Scientist: The starting design is a nanobody against a VapC family toxin from Maricaulis sp., both numbered sequentially along the chain.

Target: MSSCILDASVAVKWFIDDILTPQALRAGREYTCSAPSLILSEVANGLWKYARRGDVSVADCREALSKLPALTVLHSSTDLVADAIDMAVDLDHPVYDCQYLALARQQSRPILSADKRLLSLAHDRLGLETIDLADIEPEVPAP

Nanobody: EVQLVESGGGVVQPGGSLRLSCVASRIWSVYLYMAWYRQTPGNQRDWLATISSSGRSYYADSVKGRFTVSRDNAKNTVYLQMNSLRPEDTALYYCRDELFDYWGQGTLVTVSS

Here is the predicted structure of the unmutated complex.
């Protein structure tokens, strides 16, 4: 059984159809996924961008957010922010991403993301193990 | 909790057609990938077809060209149109929510002379 820390770039793909949604579905089955509780707000904001365009309803957004804790173990941001702010200052990088990085370092778990800049930061600056969502086998057969 | 209910199964002669339906208990974009499977006694469930919420579809080689998956999101319904049916298509047919791994109870299709 494998574990990872994932970010909102992956989690949004569970609820919004994307070219990488098959990979996100596989990740949900193959990993015990964890994230800072901040991910709830980040996913909510991601869904809001689709809702304001009329692509999803508010009811769909509420349902997605209610289901997110069933797909990933949430860790309190209050246990992460001290490490996250230290990391943000050291890396000159926004504290939001650093909550994910701090959790990954604290748990000794890889970061799973679709955001190549976050993956590069994690690997190159912090020596963390990374998993690019694009490299995961999709849940459904390729066409 | 989502409930999936299949219907449309029955007895049909070889070469015939059937359309199966799967109704979900609530409207949801989270049903991004809905799939059809079938099972014969003593065997694992075999994947047949998958459809995304945007209508992109995928098929197992054994049914490609004969089966078509479609969906009507306004009715919370996914369909499987089965054409050119063969006796080996006789099975219990299930729909599945790929994200949350919900299954229906199944609908029986019998293809016999």
């Amino acid at each position: 059984m494998s574990s990872c820390i994932l970010d909102a770039s992956v989690a949004v793909k569970w609820f919004i159809d994307d070219i990488l949604t098959p990979q996100a579905l596989r990740a949900g089955r193959e990993y015990t996924c964890s994230a800072p509780s901040l991910i709830l707000s980040e996913v909510a904001n991601g869904l809001w961008k689709y809702a304001r365009r009329g692509d999803v309803s508010v009811a769909d957004c509420r349902e997605a957010l209610s289901k997110l804790p069933a797909l990933t173990v949430l860790h309190s941001s209050t246990d992460l922010v001290a490490d996250a702010i230290d990391m943000a200052v050291d890396l000159d990088h926004p504290v939001y991403d650093c909550q994910y990085l701090a959790l990954a370092r604290q748990q000794s778990r890889p970061i799973l993301s679709a955001d190549k800049r976050l993956l590069s930061l994690a690997h190159d600056r912090l020596g963390l193990e990374t998993i690019d969502l694009a490299d995961i086998e999709p849940e459904v057969p390729a066409p | 909790e989502v409930q999936l209910v299949e219907s449309g199964g029955g007895v049909v002669q070889p070469g015939g057609s059937l359309r199966l339906s799967c109704v979900a208990s609530r409207i949801w974009s989270v049903y991004l990938y809905m799939a059809w499977y079938r099972q014969t006694p003593g065997n694992q469930r075999d994947w047949l077809a998958t459809i995304s919420s945007s209508g992109r579809s995928y098929y197992a080689d054994s049914v490609k060209g004969r089966f078509t998956v479609s969906r009507d999101n306004a009715k919370n319904t996914v369909y499987l149109q089965m054409n050119s049916l063969r006796p080996e298509d006789t099975a219990l047919y299930y729909c599945r929510d790929e994200l949350f791994d919900y299954w229906g109870q199944g609908t029986l299709v019998t293809v016999s002379s």

How does it sit?

Colleague: Its CDR1 lies against target Trp14 to Asp17 and Thr21, Pro22 and Leu25. CDR2 reaches target Asp17 and the tail around Val140, while CDR3 meets Trp14, Leu25, Arg29, Lys67 and Leu71. These structures, and every verdict on binding, are computed rather than measured.

Scientist: Take that as the template, our best design so far. Binder Tyr33 rests on target Thr21, Pro22 and Leu25, Ser52 and Ser54 hydrogen-bond to Asp17, and Phe100 meets Lys67 and Leu71. Are Tyr33Asn, Ser52Tyr, Ser54Ala and Phe100Ala together tolerated without loss of affinity?

Colleague: No, predicted affinity falls sharply, and no reliable pose emerges. Losing aromatic packing and the serine hydroxyls together probably removes too much.

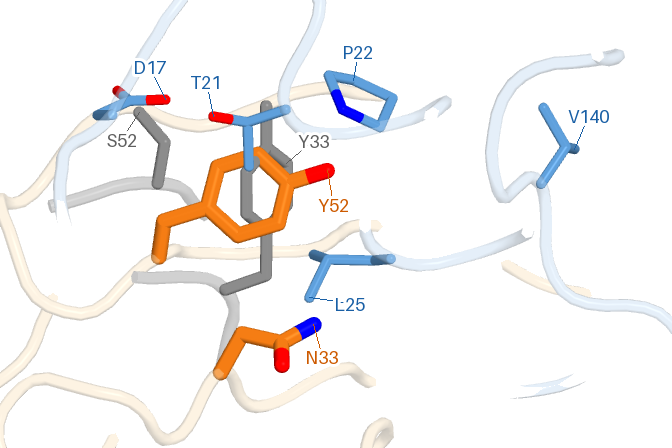
Tyr33Asn and Ser52Tyr near target Asp17, Thr21, Pro22 and Leu25, with old side chains gray, new ones orange and target residues blue. Each close-up shows one of several predicted models, with close polar atoms joined by dashes; only those that persist from model to model count as bonds in the text.

Scientist: Comment on whether Ser54Arg alone, replacing a serine bonded to target Asp17, favours or disfavours binding.

Colleague: It disfavours predicted binding, and the pose is uncertain. Arginine's charge should suit an aspartate, but in this template it may not repay the lost hydrogen bond.

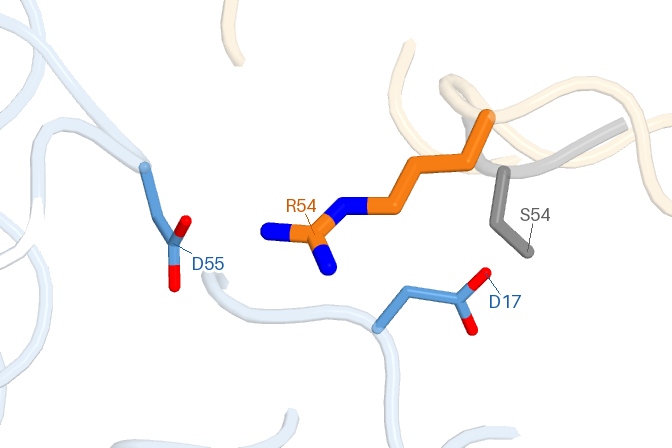
Ser54Arg near target Asp17 and Asp55.

Scientist: In the binder, Val30 touches target Phe15, Tyr33 covers the Leu25 patch, Arg56 grazes Ile19, and Tyr58 meets Val140 and Pro143. If we introduced Val30Ala, Tyr33Ser, Arg56Tyr and Tyr58Met, should we expect improvement?

Colleague: No, expect a decline. The placement is unreliable, perhaps because smaller residues at 30 and 33 give up nonpolar contact.

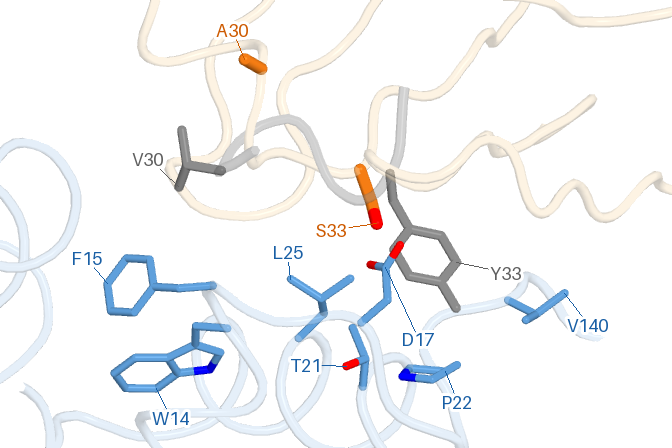
Tyr33Ser and Val30Ala near target Phe15, Thr21, Pro22 and Leu25.

Scientist: Besides Tyr33 on that patch, binder Tyr31 has no steady partner, Ser53 skims target Asp17, and Glu98 sits near Glu139 with a backbone bond to Arg29. Real talk, is a mutant with Tyr31Phe, Tyr33Trp, Ser53Gly and Glu98Leu bad news?

Colleague: No, good news: predicted binding rises greatly, making this the template. Phe31 packs against target Phe15, Val56 and Asp60, Trp33 extends to Asp17, and Leu98 meets Leu25 and Val140. Gly53 has no steady contact. Better packing and less charge repulsion are plausible reasons, though no single mutation can claim the credit.

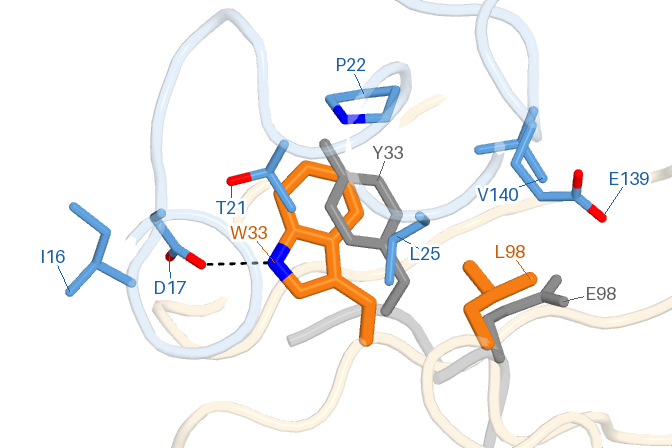
Tyr33Trp and Glu98Leu near target Asp17, Leu25, Glu139 and Val140.

Scientist: Binder Phe31 now lies on target Phe15, Ser54 bonds to Asp17, Tyr58 touches Pro143, and Arg96 pairs with Glu139. Is combining Phe31Ile, Ser54Asn, Tyr58Ile and Arg96Met neutral for binding?

Colleague: No, it's predicted to be very detrimental. Asn54 still bonds to target Asp17, but Ile31 loses steady contact, Ile58 only brushes Val140, and Met96 cannot form the salt bridge. Those losses probably add up.

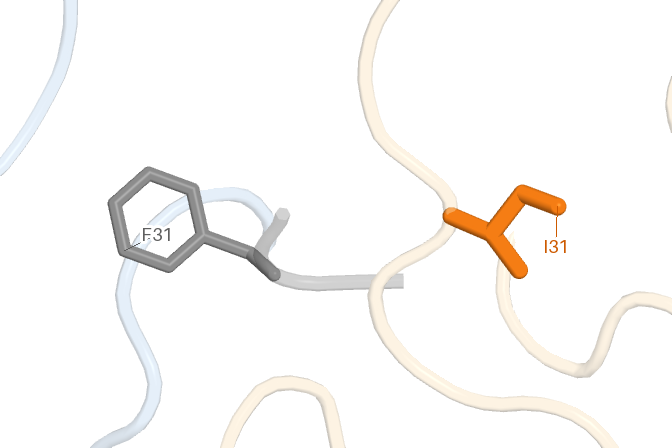
Phe31Ile, with the old binder laid onto the new pose and no target residue close enough to draw.

Scientist: Binder Phe31 and Trp33 cover target Phe15 and the Leu25 patch, Leu99 nestles among Trp14, Phe15, Leu25 and Leu71, and Phe100 meets Lys67 and Leu71. Are Phe31Thr, Trp33Arg, Leu99Phe and Phe100Ile tolerated?

Colleague: No, much of the predicted affinity is lost, with no dependable pose. Putting polar and charged side chains against largely nonpolar surfaces may be part of the cost.

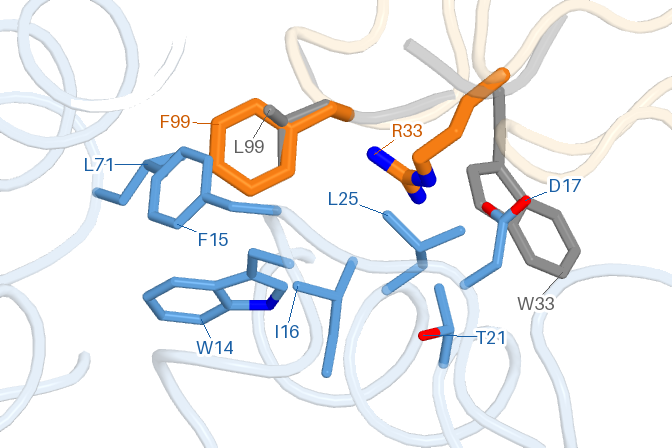
Trp33Arg and Leu99Phe, laid onto the earlier design's pose, near target Trp14, Asp17, Leu25 and Leu71.

Scientist: Binder Trp28 has no steady partner, Val30 touches target Asp60, Phe31 meets Phe15, Val56 and Asp60, and Ser54 bonds to Asp17. Do Trp28Leu, Val30Gly, Phe31Ile and Ser54Arg together favour or disfavour binding?

Colleague: They favour it in the prediction, and this becomes the template. Arg54 lies against target Asp17 and bonds to the backbone of Asp55, while Ile31 meets Phe15, Asp60 and Ala64. Leu28 and Gly30 make little or no contact. Ser54Arg hurt on its own earlier, so its effect may depend on its neighbours.

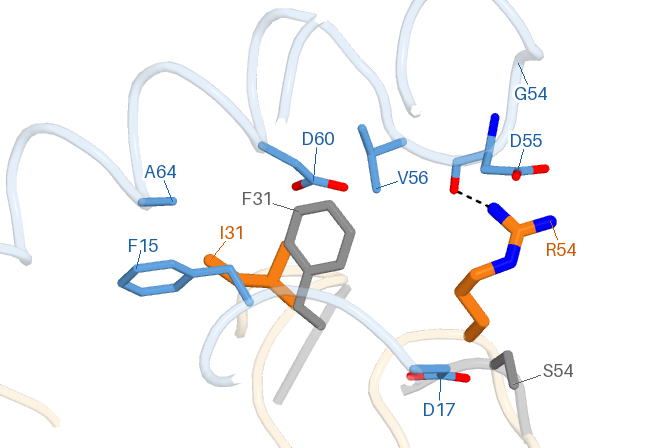
Phe31Ile and Ser54Arg near target Phe15, Asp17, Asp55, Asp60 and Ala64.

Scientist: Binder Leu99 sits among target Trp14, Phe15, Leu25 and Leu71, with a backbone bond to Arg29. Should we expect Leu99Pro to improve things?

Colleague: No, expect a steep decline. Proline only grazes target Leu25 and Leu71, and the backbone bonds to Arg29 disappear. It probably underfills the pocket and constrains the loop.

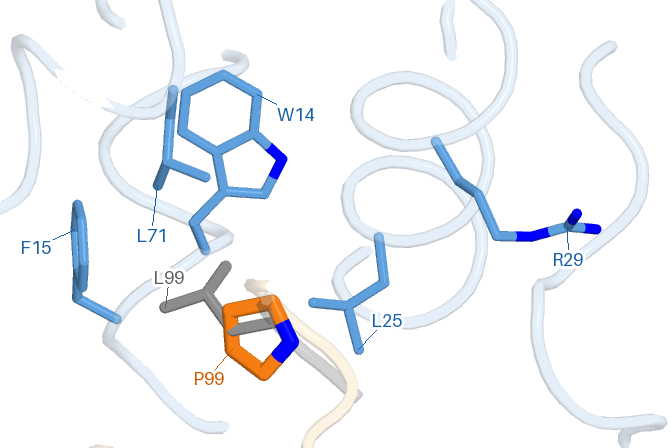
Leu99Pro near target Trp14, Phe15, Leu25, Arg29 and Leu71.

Scientist: Binder Gly30 skims target Asp60, Trp33 bonds to Asp17, Arg54 reaches Asp55, and Leu98 meets Leu25 and Val140. Are Gly30Ser, Trp33Tyr, Arg54Ser and Leu98Glu bad news?

Colleague: Yes, predicted binding suffers badly, and the pose shifts. Tyr33 loses target Asp17, and Ser54 loses Asp55. Glu98 gains a salt bridge to Arg29 but sits near Glu139, which no longer pairs with binder Arg96. New charge pairs apparently don't make up for the losses.

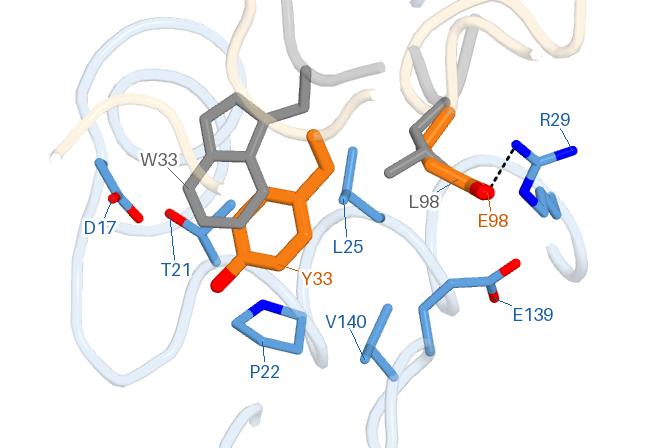
Trp33Tyr and Leu98Glu near target Asp17, Leu25, Arg29, Glu139 and Val140.

Scientist: Binder Thr50 only brushes target Val140. Is Thr50Glu neutral?

Colleague: No, it's strongly detrimental in the prediction. Glu50 also just brushes the valine, but binder Leu98 loses target Val140 and Trp33 loses Pro22. An unpaired charge may unsettle this nonpolar area.

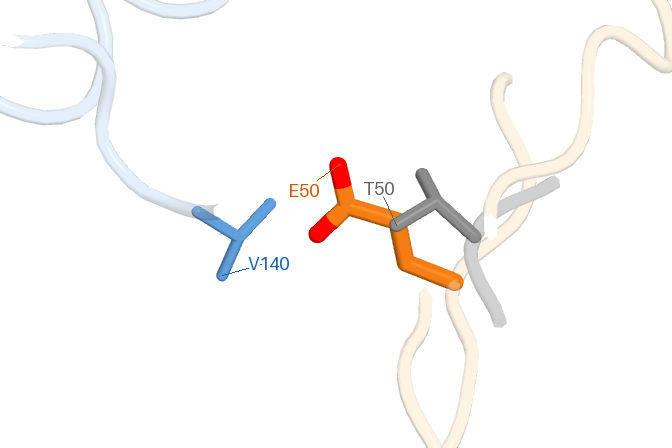
Thr50Glu near target Val140.

Scientist: Binder Tyr58 rests on target Pro143. Is Tyr58Glu tolerated?

Colleague: Yes, with predicted affinity about unchanged, so the template keeps tyrosine. Glu58 lies against target Ala142 and Pro143, where the chain's end probably leaves its charge exposed to water.

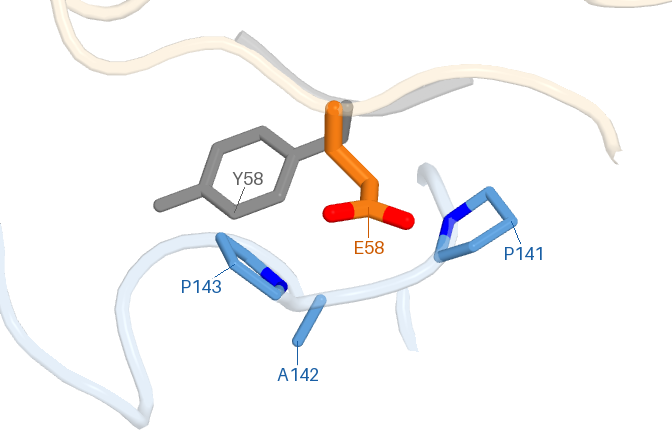
Tyr58Glu near target Pro141, Ala142 and Pro143.

Scientist: Binder Ser52 bonds to target Asp17, Arg54 reaches Asp55, Leu98 meets Leu25 and Val140, and Phe100 meets Lys67 and Leu71. Comment on whether Ser52Thr, Arg54Leu, Leu98Tyr and Phe100Tyr favour or disfavour binding.

Colleague: They strongly disfavour predicted binding. No trustworthy pose remains to show why, though leucine cannot hydrogen-bond through its side chain and the tyrosines may crowd CDR3.

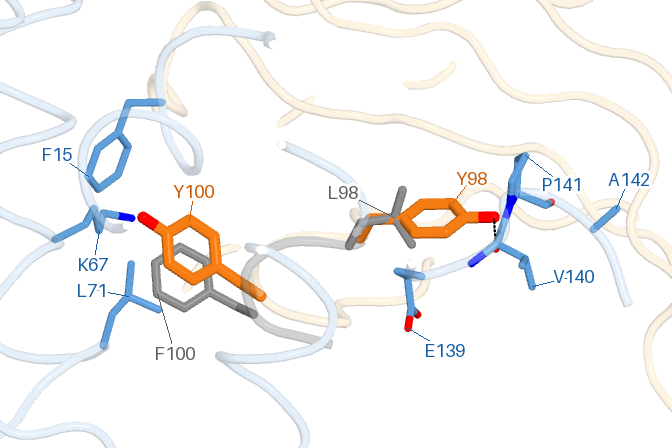
Leu98Tyr and Phe100Tyr near target Lys67, Leu71, Glu139 and Val140.

Scientist: Binder Ile31 touches target Phe15, Asp60 and Ala64. If we introduced Ile31Phe, should we expect improvement?

Colleague: Yes, improvement is expected, and this becomes the template. The ring keeps those contacts and adds target Glu63, while binder Gly53 and Arg54 gain backbone bonds to Asp17. Phenylalanine probably fills the space better, which suggests the earlier gain came despite Phe31Ile.

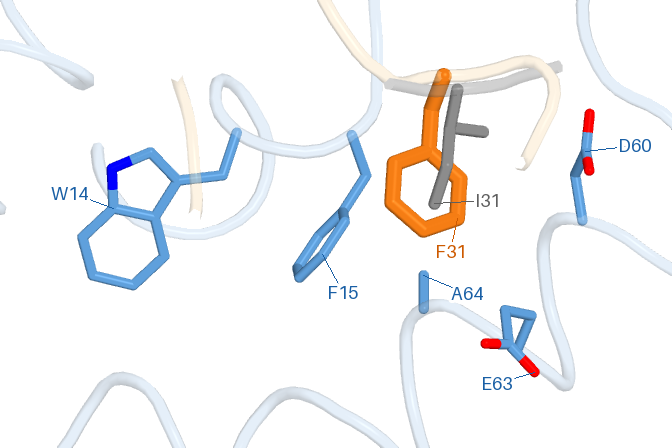
Ile31Phe near target Phe15, Asp60, Glu63 and Ala64.

Scientist: Binder Ser29 skims target Asp60 and Glu63, Arg54 now forms a salt bridge with Asp55, Leu99 fills the Trp14 pocket, and Asp101 pairs with Arg29. Are Ser29Thr, Arg54Asn, Leu99Phe and Asp101Glu bad news?

Colleague: Yes, predicted binding drops heavily, and the pose is unresolved. Losing arginine's charge or crowding the pocket could each contribute.

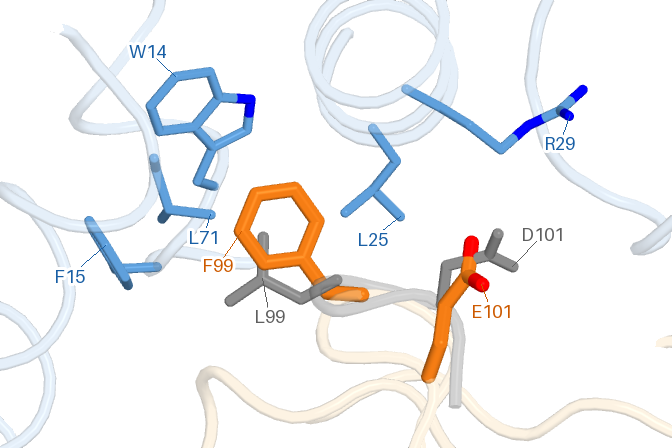
Leu99Phe and Asp101Glu near target Trp14, Leu25, Arg29 and Leu71.

Scientist: Binder Ser29 and Leu99 sit as before, Gly30 has a backbone bond to target Asp60, and Phe100 meets Lys67 and Leu71. Is combining Ser29Thr, Gly30Trp, Leu99Trp and Phe100Asp neutral?

Colleague: No, it's predicted to be highly detrimental. Trp30 reaches target Phe15, Asp60 and Glu63, and Trp99 keeps the pocket contacts. But Asp100 abandons Lys67 and Leu71, and binder Trp33 loses Asp17. The added bulk seemingly cannot replace that packing.

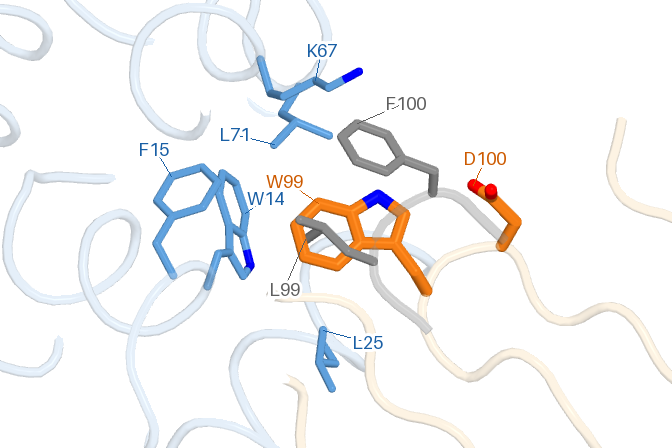
Leu99Trp and Phe100Asp near target Trp14, Leu25, Lys67 and Leu71.

Scientist: Binder Arg96 pairs with target Glu139, close to Arg29. Is Arg96Lys tolerated?

Colleague: No, predicted affinity falls. Lysine keeps the salt bridge, though binder Asp101 stops packing against target Arg29. The contacts don't fully explain the drop, but arginine's broader head may organise these charges better.

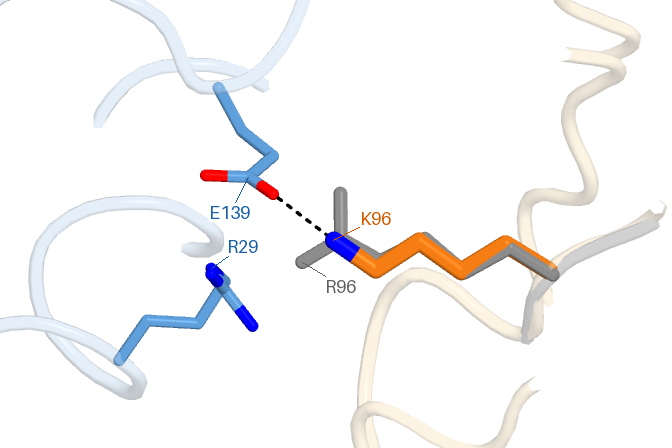
Arg96Lys near target Arg29 and Glu139.

Scientist: Binder Leu99 contacts target Trp14, Leu25 and Leu71. Does Leu99Val favour or disfavour binding?

Colleague: It strongly disfavours predicted binding. Valine only grazes those residues, so it is probably too short to fill the pocket.

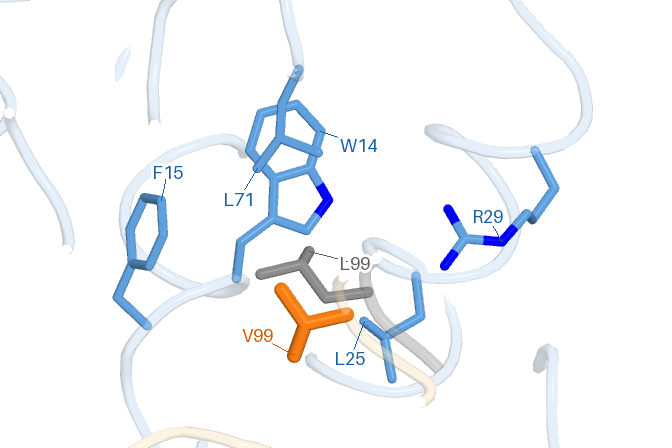
Leu99Val near target Trp14, Leu25 and Leu71.

Scientist: Which design is best overall?

Colleague: The template after Ile31Phe, which has a confident modelled interface and is predicted to bind far better than the start. It carries Trp28Leu, Val30Gly, Tyr31Phe, Tyr33Trp, Ser53Gly, Ser54Arg and Glu98Leu.

Final nanobody: EVQLVESGGGVVQPGGSLRLSCVASRILSGFLWMAWYRQTPGNQRDWLATISGRGRSYYADSVKGRFTVSRDNAKNTVYLQMNSLRPEDTALYYCRDLLFDYWGQGTLVTVSS

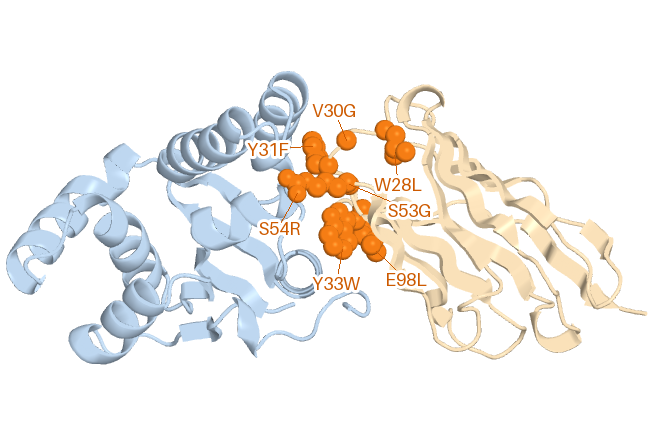
The final complex, with the target pale blue, the binder pale orange and side chains that differ from the start as orange spheres.

Scientist: So what does this target want from a binder?

Colleague: The predictions favour well-fitted nonpolar side chains, most clearly Leu99 among target Trp14, Leu25 and Leu71, and Phe31 against Phe15 and Ala64. Binder Trp33 over Thr21, Pro22 and Leu25, Leu98 against Leu25 and Val140, and Phe100 beside Lys67 and Leu71 also fit, though they were only changed in groups.

Around that core, the favoured design hydrogen-bonds to target Asp17 through Trp33 and positions 52 to 54. It pairs binder Arg54 with target Asp55, Arg96 with Glu139, and Asp101 with Arg29, although Arg54 appears to depend on context. Position 58 accepts glutamate. The predictions argue against valine or proline at 99, glutamate at 50, lysine at 96 and, less certainly, small polar or charged replacements for the interface's central aromatic rings.